# Nanobody designs against a carrier domain-containing protein

The target is a carrier domain-containing protein.

Target sequence: MPDAIETAARSALAQVLPQDLPPEAIDPDADLEHLGLTSLNKVLFLTSVCDRVQVGLHHFTEHDLAAMRTLGQVVTALSRHAEVH

Starting nanobody: QVQLQESGGGLVQAGGSLRLSCTTSGFTSRNILLSWFRQAPGEEREFVGAIAWVFGITDYADSVKGRFTISRDNAKNTFYLQMNSLKTEDTAVYYCAADGLKNLDMDDSESYRYWGQGTQVTVSS

Predicted starting complex, target first:
């Protein structure tokens, strides 16, 4: 379950980052803004991941969005709302 | 069964204002990006701006920043393009587009699965 969310998040993040990094090379502790992620591209990335893993974006506030500064934090936040399969 | 319908186009003098509406229906999820594009005769379709439906976060093409504003009304399933300080070069057919997730590139018209039929905006001097 966490692996599926992390896999989707890494794939979507690799597509929106300006660097040509493979998904597995993204440091889960690196600051997303320092990797070049803009605010709207962060929302685009989260929208895509949530669509893939069937988590409603309505669970998150703008404060929650601002607090997700790393890939690891994104995966943790999404895992709290994901359904158990 | 997803449908988008633009309205509010028309003739307006340079320096004037106009508000376009895009009414949406048939979406099963609000995990979508909504955008406005425009196309003048003989030109390629140009990105105008986008809004993330859930968060209301927007971004705009440089050519319209400070003049155009995108907003939404969740109760009416409608999003808007408020156009101020209009210039003759803003003359175009304006399209709303939805989904926006295919190529994860908001400026790329190919990222959008669903399109409206367009509404004409004509800015006269």
């Amino acid at each position: 379950m966490p692996d599926a969310i992390e896999t989707a998040a890494r794939s979507a993040l690799a597509q929106v980052l300006p660097q040509d990094l493979p998904p597995e090379a993204i440091d889960p502790d690196a600051d997303l803004e320092h990797l070049g992620l803009t605010s709207l591209n962060k929302v685009l990335f989260l929208t895509s991941v949530c669509d893939r893993v069937q988590v409603g974006l309505h669970h998150f506030t703008e404060h929650d969005l601002a607090a997700m500064r790393t890939l690891g934090q994104v995966v943790t936040a999404l895992s709290r709302h994901a359904e158990v399969h | 069964q997803v449908q988008l319908q633009e309205s509010g186009g028309g003739l307006v003098q340079a320096g004037g204002s106009l508000r376009l509406s895009c009414t949406t229906s048939g979406f099963t999820s609000r995990n979508i990006l909504l955008s406005w594009f425009r196309q003048a005769p003989g030109e390629e379709r140009e990105f105008v701006g986008a809004i993330a439906w859930v968060f209301g976060i927007t971004d705009y093409a440089d050519s319209v920043k400070g003049r155009f504003t995108i907003s939404r009304d969740n109760a009416k399933n409608t999003f808007y393009l408020q156009m101020n300080s209009l210039k003759t070069e803003d003359t175009a057919v304006y399209y709303c587009a939805a989904d926006g997730l295919k190529n994860l590139d908001m400026d790329d018209s190919e990222s959008y699965r669903y399109w409206g039929q367009g509404t004409q905006v004509t800015v006269s001097s």

All structures and outcomes described here are computed predictions, not experimental measurements.

## The CDR2 side

The first design changes binder phenylalanine 55 to glycine (numbering runs sequentially along each chain). Phe55, in CDR2, rests against target Val43, Leu57, Phe60 and Leu65. Swapped into the template, meaning the best design so far, the edit impairs predicted binding. The binder can no longer be placed reliably, probably because glycine has no side chain to cover this hydrophobic patch. The starting nanobody remains the template.

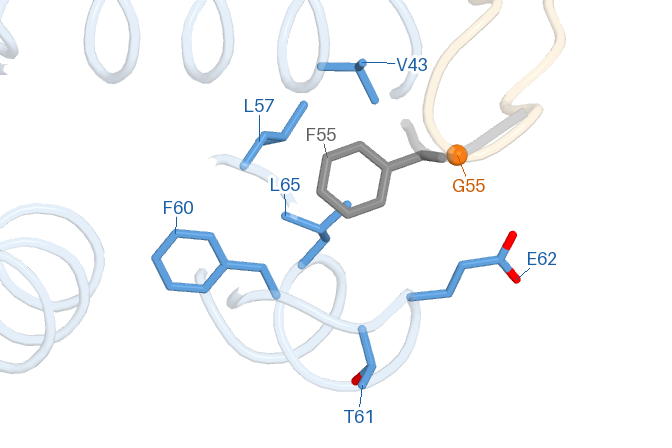
Phenylalanine 55 to glycine, with the old side chain in gray, the new residue in orange, and target residues including Val43, Leu57, Phe60 and Leu65 in blue. These views use one predicted model apiece and draw its polar contacts as dashes; only those that persist from model to model count as bonds in the text.

Binder Asp59, also in CDR2, lies against target Leu40. Carrying the edit aspartate 59 to tyrosine, the binder forms a predicted interaction that roughly matches the template's. Tyr59 still meets Leu40, while other binder residues gain contact with target Leu44 and Asp51 and lose some with Leu40 and Val43. These shifts may cancel out, and the edit is not kept.

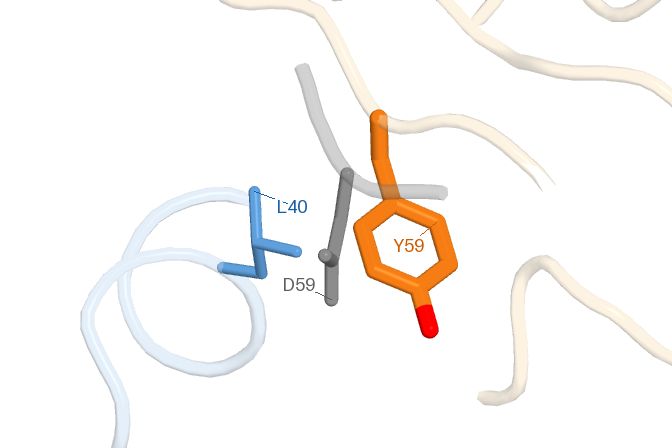
Aspartate 59 to tyrosine, beside target Leu40.

## The CDR1 loop

The next edit is serine 29 to phenylalanine, at a binder position with no lasting target contact. With it applied, binding is predicted to be maintained. The ring finds no stable partner either, which likely explains why the added hydrophobic surface earns nothing. Ser29 stays.

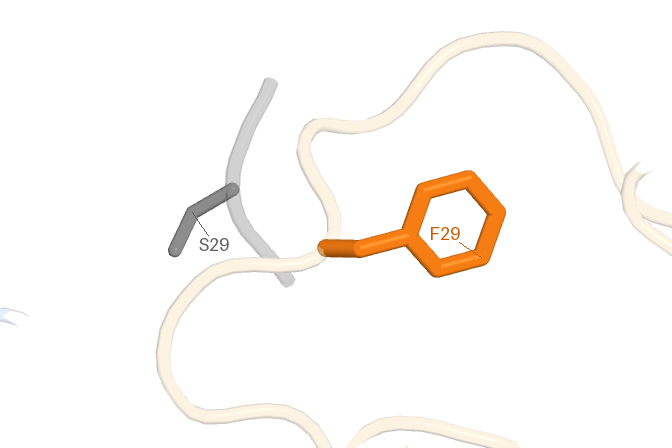
Serine 29 to phenylalanine, with the old binder overlaid on the new pose and no target residue near enough to draw.

Binder Ile32 only grazes target Thr47, and this design changes isoleucine 32 to leucine. Judged against the template, its modelled hold is neither firmer nor looser. Leucine grazes the same residue, so moving a side-chain branch seems to matter little at this margin. The template is unchanged.

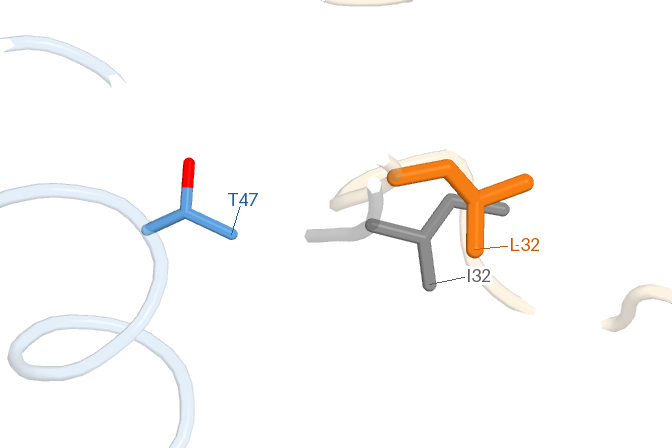
Isoleucine 32 to leucine, beside target Thr47.

## CDR3 and the patch around target Leu57

In CDR3, binder Lys102 has no consistent partner on the target. Following the edit lysine 102 to histidine, predicted affinity increases relative to the template. His102 has no consistent partner either; elsewhere, binder Leu33 gains contact with target Leu44, and binder Val54 leaves target Leu57. These contacts do not clearly explain the gain. The His102 design becomes the template.

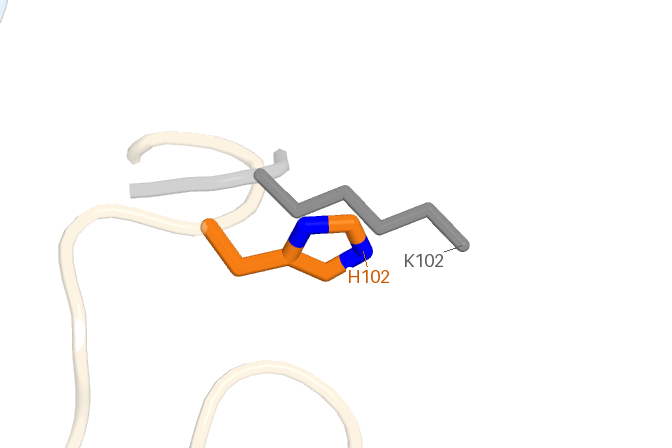
Lysine 102 to histidine, with no target residue near enough to draw.

Nearby, binder Gly100 also lacks a stable target contact. When glycine 100 to serine is applied, binding is expected to persist about unchanged. Serine does not engage the target steadily, although binder Ile57 now reaches target Val43 and binder Met106 reaches target Asn41. A small side chain appears tolerated, but Gly100 is retained.

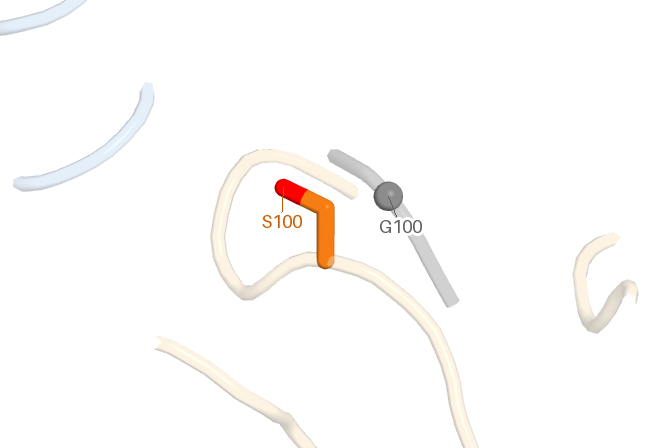
Glycine 100 to serine, with no target residue close enough to show.

Back in CDR2, the edit is phenylalanine 55 to tyrosine. In the current template, Phe55 touches target Val43, Leu57, Thr61 and Glu62. Swapped in, the change boosts predicted binding. Tyr55 sits against target Val43, Leu57, Glu62 and Leu65 and forms a hydrogen bond to the backbone of Phe60. The likely advantage is that the ring preserves hydrophobic packing while its hydroxyl adds a polar anchor. Tyr55 joins His102 in the template.

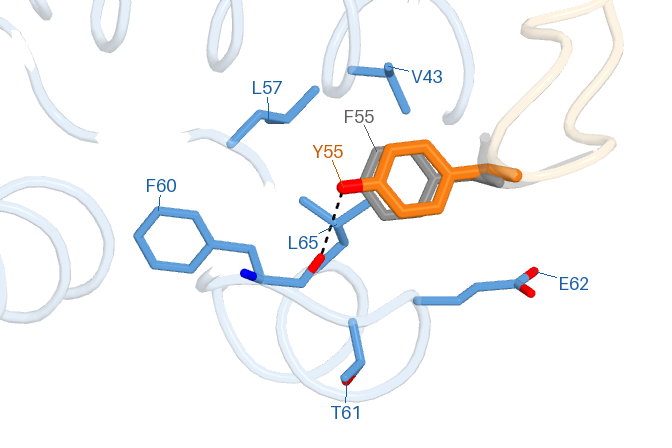
Phenylalanine 55 to tyrosine, among target Val43, Leu57, Phe60, Thr61, Glu62 and Leu65.

Binder Asn103, in CDR3, brushes target Leu44. Carrying asparagine 103 to tyrosine, the binder forms a weaker predicted interaction than the template. Tyr103 still only brushes Leu44, and binder His102 loses the contacts with target Thr47 and Ser48 that it makes in this template. The bulky ring may disturb the loop while adding little packing, and it is not kept.

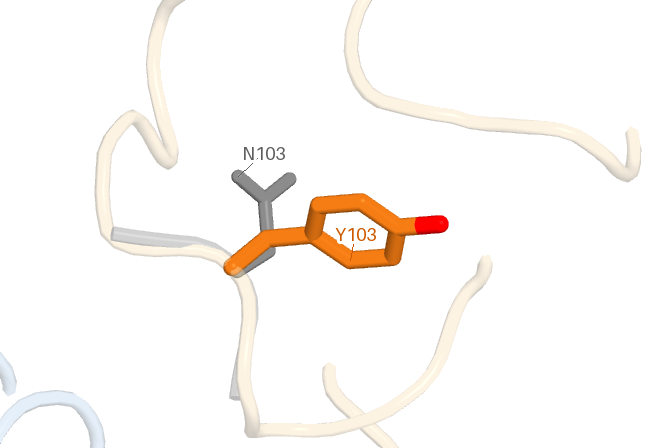
Asparagine 103 to tyrosine, with no target residue within drawing distance.

## The hydrophobic surface from target Leu40 to Leu65

Binder Leu33, in CDR1, now packs against target Leu40 and Leu44. With leucine 33 to valine applied, predicted binding is greatly reduced. No dependable bound arrangement emerges. Valine is shorter and branches next to the backbone, so it plausibly cannot reach the target leucines. Leu33 stays.

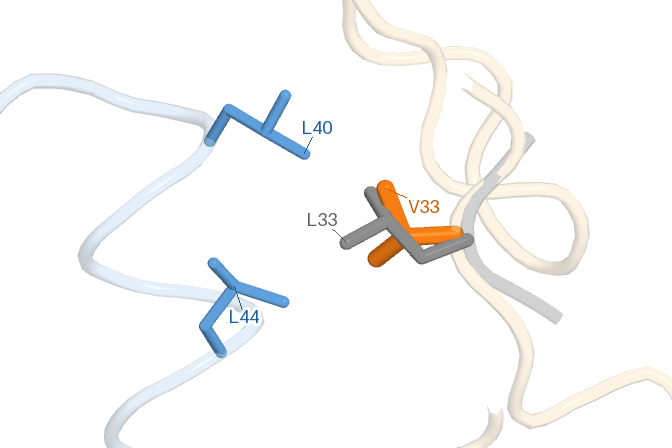
Leucine 33 to valine, with target Leu40 and Leu44.

The next design changes tyrosine 55 to methionine. Binder Tyr55 contacts target Val43, Leu57, Glu62 and Leu65 and bonds to the Phe60 backbone. Judged against the template, the variant's computed hold is far looser. Methionine keeps the contacts with Val43, Leu57 and Leu65 but loses Glu62 and the hydrogen bond, suggesting that hydrophobic contact alone cannot replace a rigid ring with a polar tip. Tyr55 is retained.

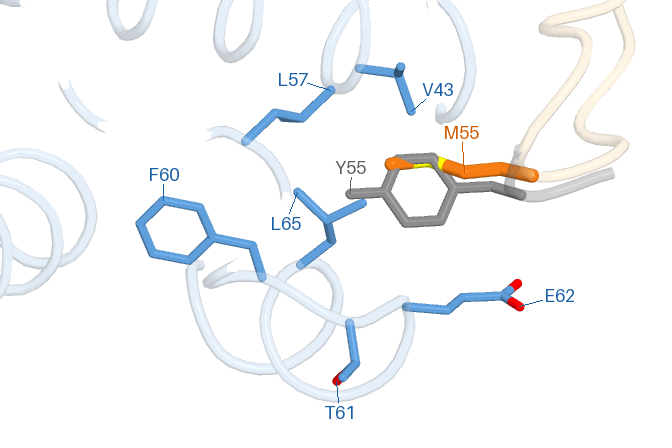
Tyrosine 55 to methionine, near target Val43, Leu57, Phe60, Glu62 and Leu65.

Another edit at the binder residue facing target Leu40 and Leu44 is leucine 33 to methionine. With the template as reference, predicted affinity decreases. Met33 reaches both leucines, but CDR3 shifts: binder Leu101, His102 and Leu104 lose target Val43, Ser48 and Ala12 respectively, while His102 gains target Asp51. Taken with the valine result, this suggests that both reach and shape matter. The template keeps leucine.

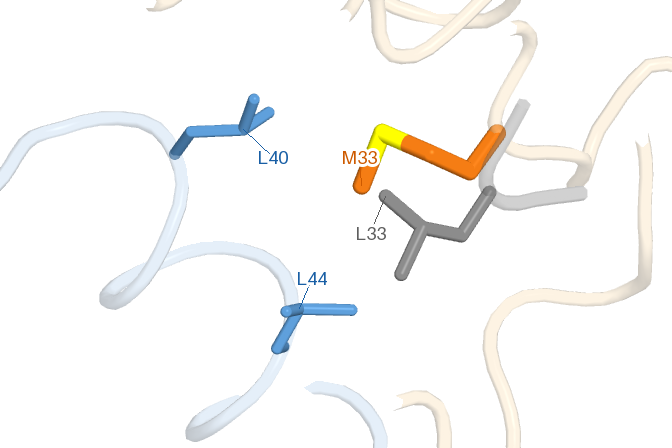
Leucine 33 to methionine, with target Leu40 and Leu44.

## The CDR3 and CDR2 contacts

Binder His102 lies against target Thr47 and Ser48. When histidine 102 to glycine is applied, binding is expected to strengthen. Gly102 only skims target Leu44, Thr47 and Ser48, so direct contact does not account for the gain. Glycine's small size and backbone freedom may let CDR3 settle more comfortably against the target helix. The template now carries Gly102 and Tyr55.

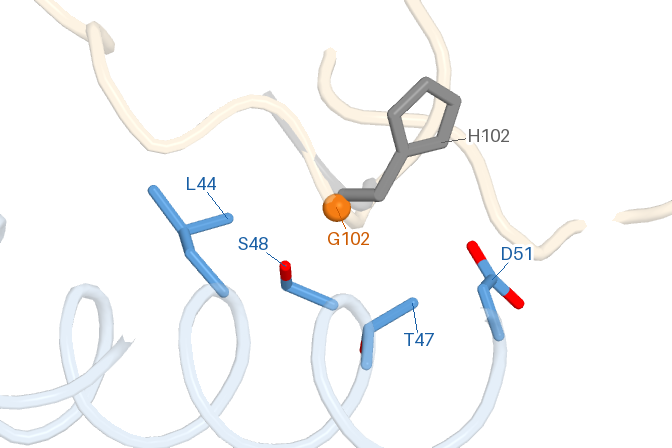
Histidine 102 to glycine, facing target Leu44, Thr47, Ser48 and Asp51.

In this template, binder Tyr55 touches target Val43, Leu57, Thr61, Glu62 and Leu65 and keeps its bond to Phe60. Swapped in, the edit tyrosine 55 to isoleucine severely impairs predicted binding. Ile55 meets only Val43, probably because it is too short to span the patch, and its side chain cannot hydrogen-bond. The edit is dropped.

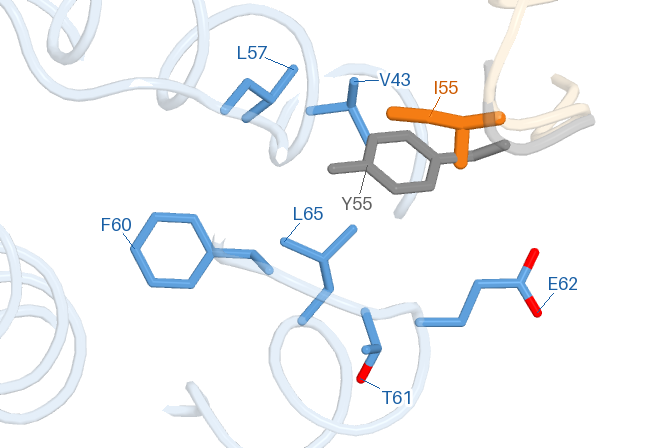
Tyrosine 55 to isoleucine, with target Val43, Leu57, Phe60, Thr61, Glu62 and Leu65.

Binder Gly102 makes only glancing contact with target Leu44, Thr47 and Ser48. Carrying glycine 102 to lysine, which restores the starting residue, the binder forms a far weaker predicted interaction than the template. Yet Lys102 packs against target Thr47, Ser48 and Asp51 and forms a salt bridge with Asp51. Confining and partly desolvating a long, charged chain may cost more than those contacts return, consistent with histidine ranking above lysine and glycine above histidine. Gly102 stays.

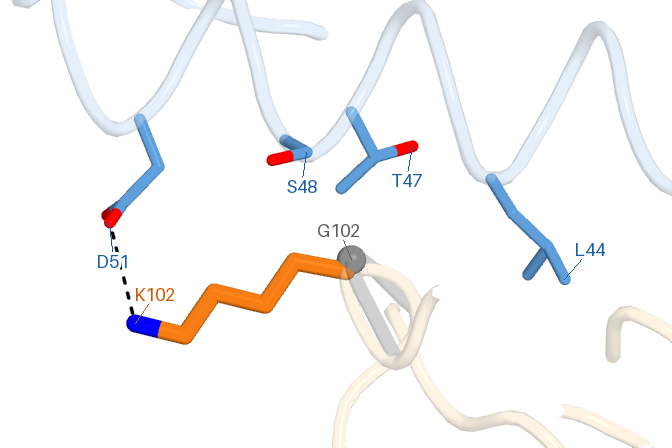
Glycine 102 to lysine, facing target Leu44, Thr47, Ser48 and Asp51.

The edit tyrosine 55 to valine replaces the binder ring that covers the target's Leu57 patch and bonds to its Phe60 backbone. With it applied, modelled binding is sharply reduced. Like isoleucine, valine touches only target Val43, which again points to insufficient reach and the missing hydrogen bond. The template is unchanged.

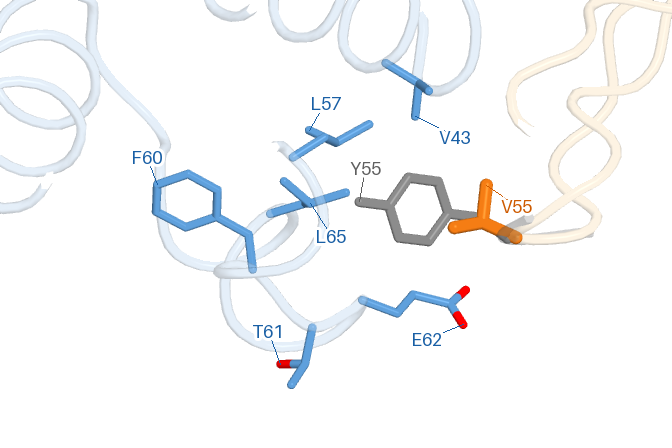
Tyrosine 55 to valine, with target Val43, Leu57, Phe60, Thr61, Glu62 and Leu65.

Binder Met106, in CDR3, rests on target Leu40 and Leu44, and this design changes methionine 106 to phenylalanine. Judged against the template, its predicted hold is looser. Phe106 keeps both contacts and binder Leu104 gains target Phe45, but binder Leu33 loses target Leu40. The rigid ring may crowd a surface it shares with Leu33. Met106 is retained.

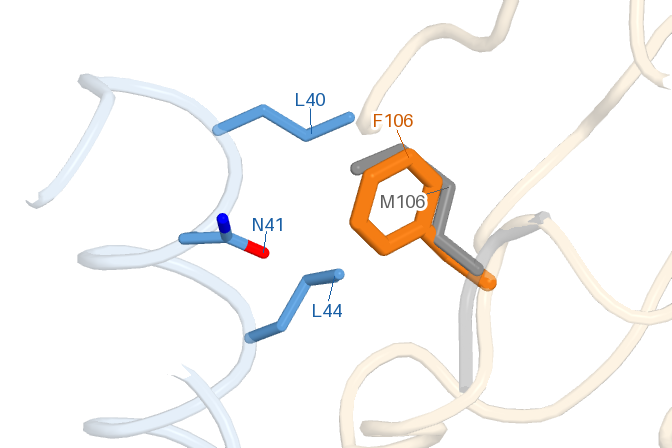
Methionine 106 to phenylalanine, beside target Leu40, Asn41 and Leu44.

## The whole interface

The best design differs from the start by phenylalanine 55 to tyrosine and lysine 102 to glycine. It is predicted to bind far better than the starting nanobody, with moderate confidence in the modelled interface.

Its sequence: QVQLQESGGGLVQAGGSLRLSCTTSGFTSRNILLSWFRQAPGEEREFVGAIAWVYGITDYADSVKGRFTISRDNAKNTFYLQMNSLKTEDTAVYYCAADGLGNLDMDDSESYRYWGQGTQVTVSS

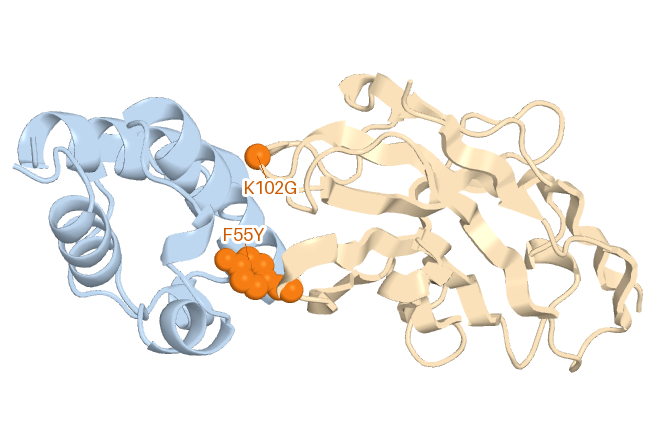
The final complex, with the target in pale blue, the binder in pale orange, and the changed positions 55 and 102 as orange spheres.

The predictions favor a binder that covers the target's hydrophobic helical surface. Binder Leu33 and Met106 share target Leu40 and Leu44, and binder Leu101 covers target Val43, Leu44 and Thr47. Binder Leu104 reaches target Ala12, Gln15, Val16, Leu44 and Ser48, while binder Ile57 and Asp59 adjoin target Leu40. Binder positions 57, 101 and 104 are never edited, so their roles rest on modelled contacts alone.

Among the binder residues tried, the predictions favor tyrosine at 55 for its ring and its hydrogen bond to the target backbone, leucine at 33, flexible methionine at 106 and glycine at 102. The edits at 29, 32, 59 and 100 make little difference. The choices to avoid are non-aromatic residues at 55, valine or methionine at 33, aromatic bulk at 103 or 106, and lysine at 102, even when it offers a salt bridge.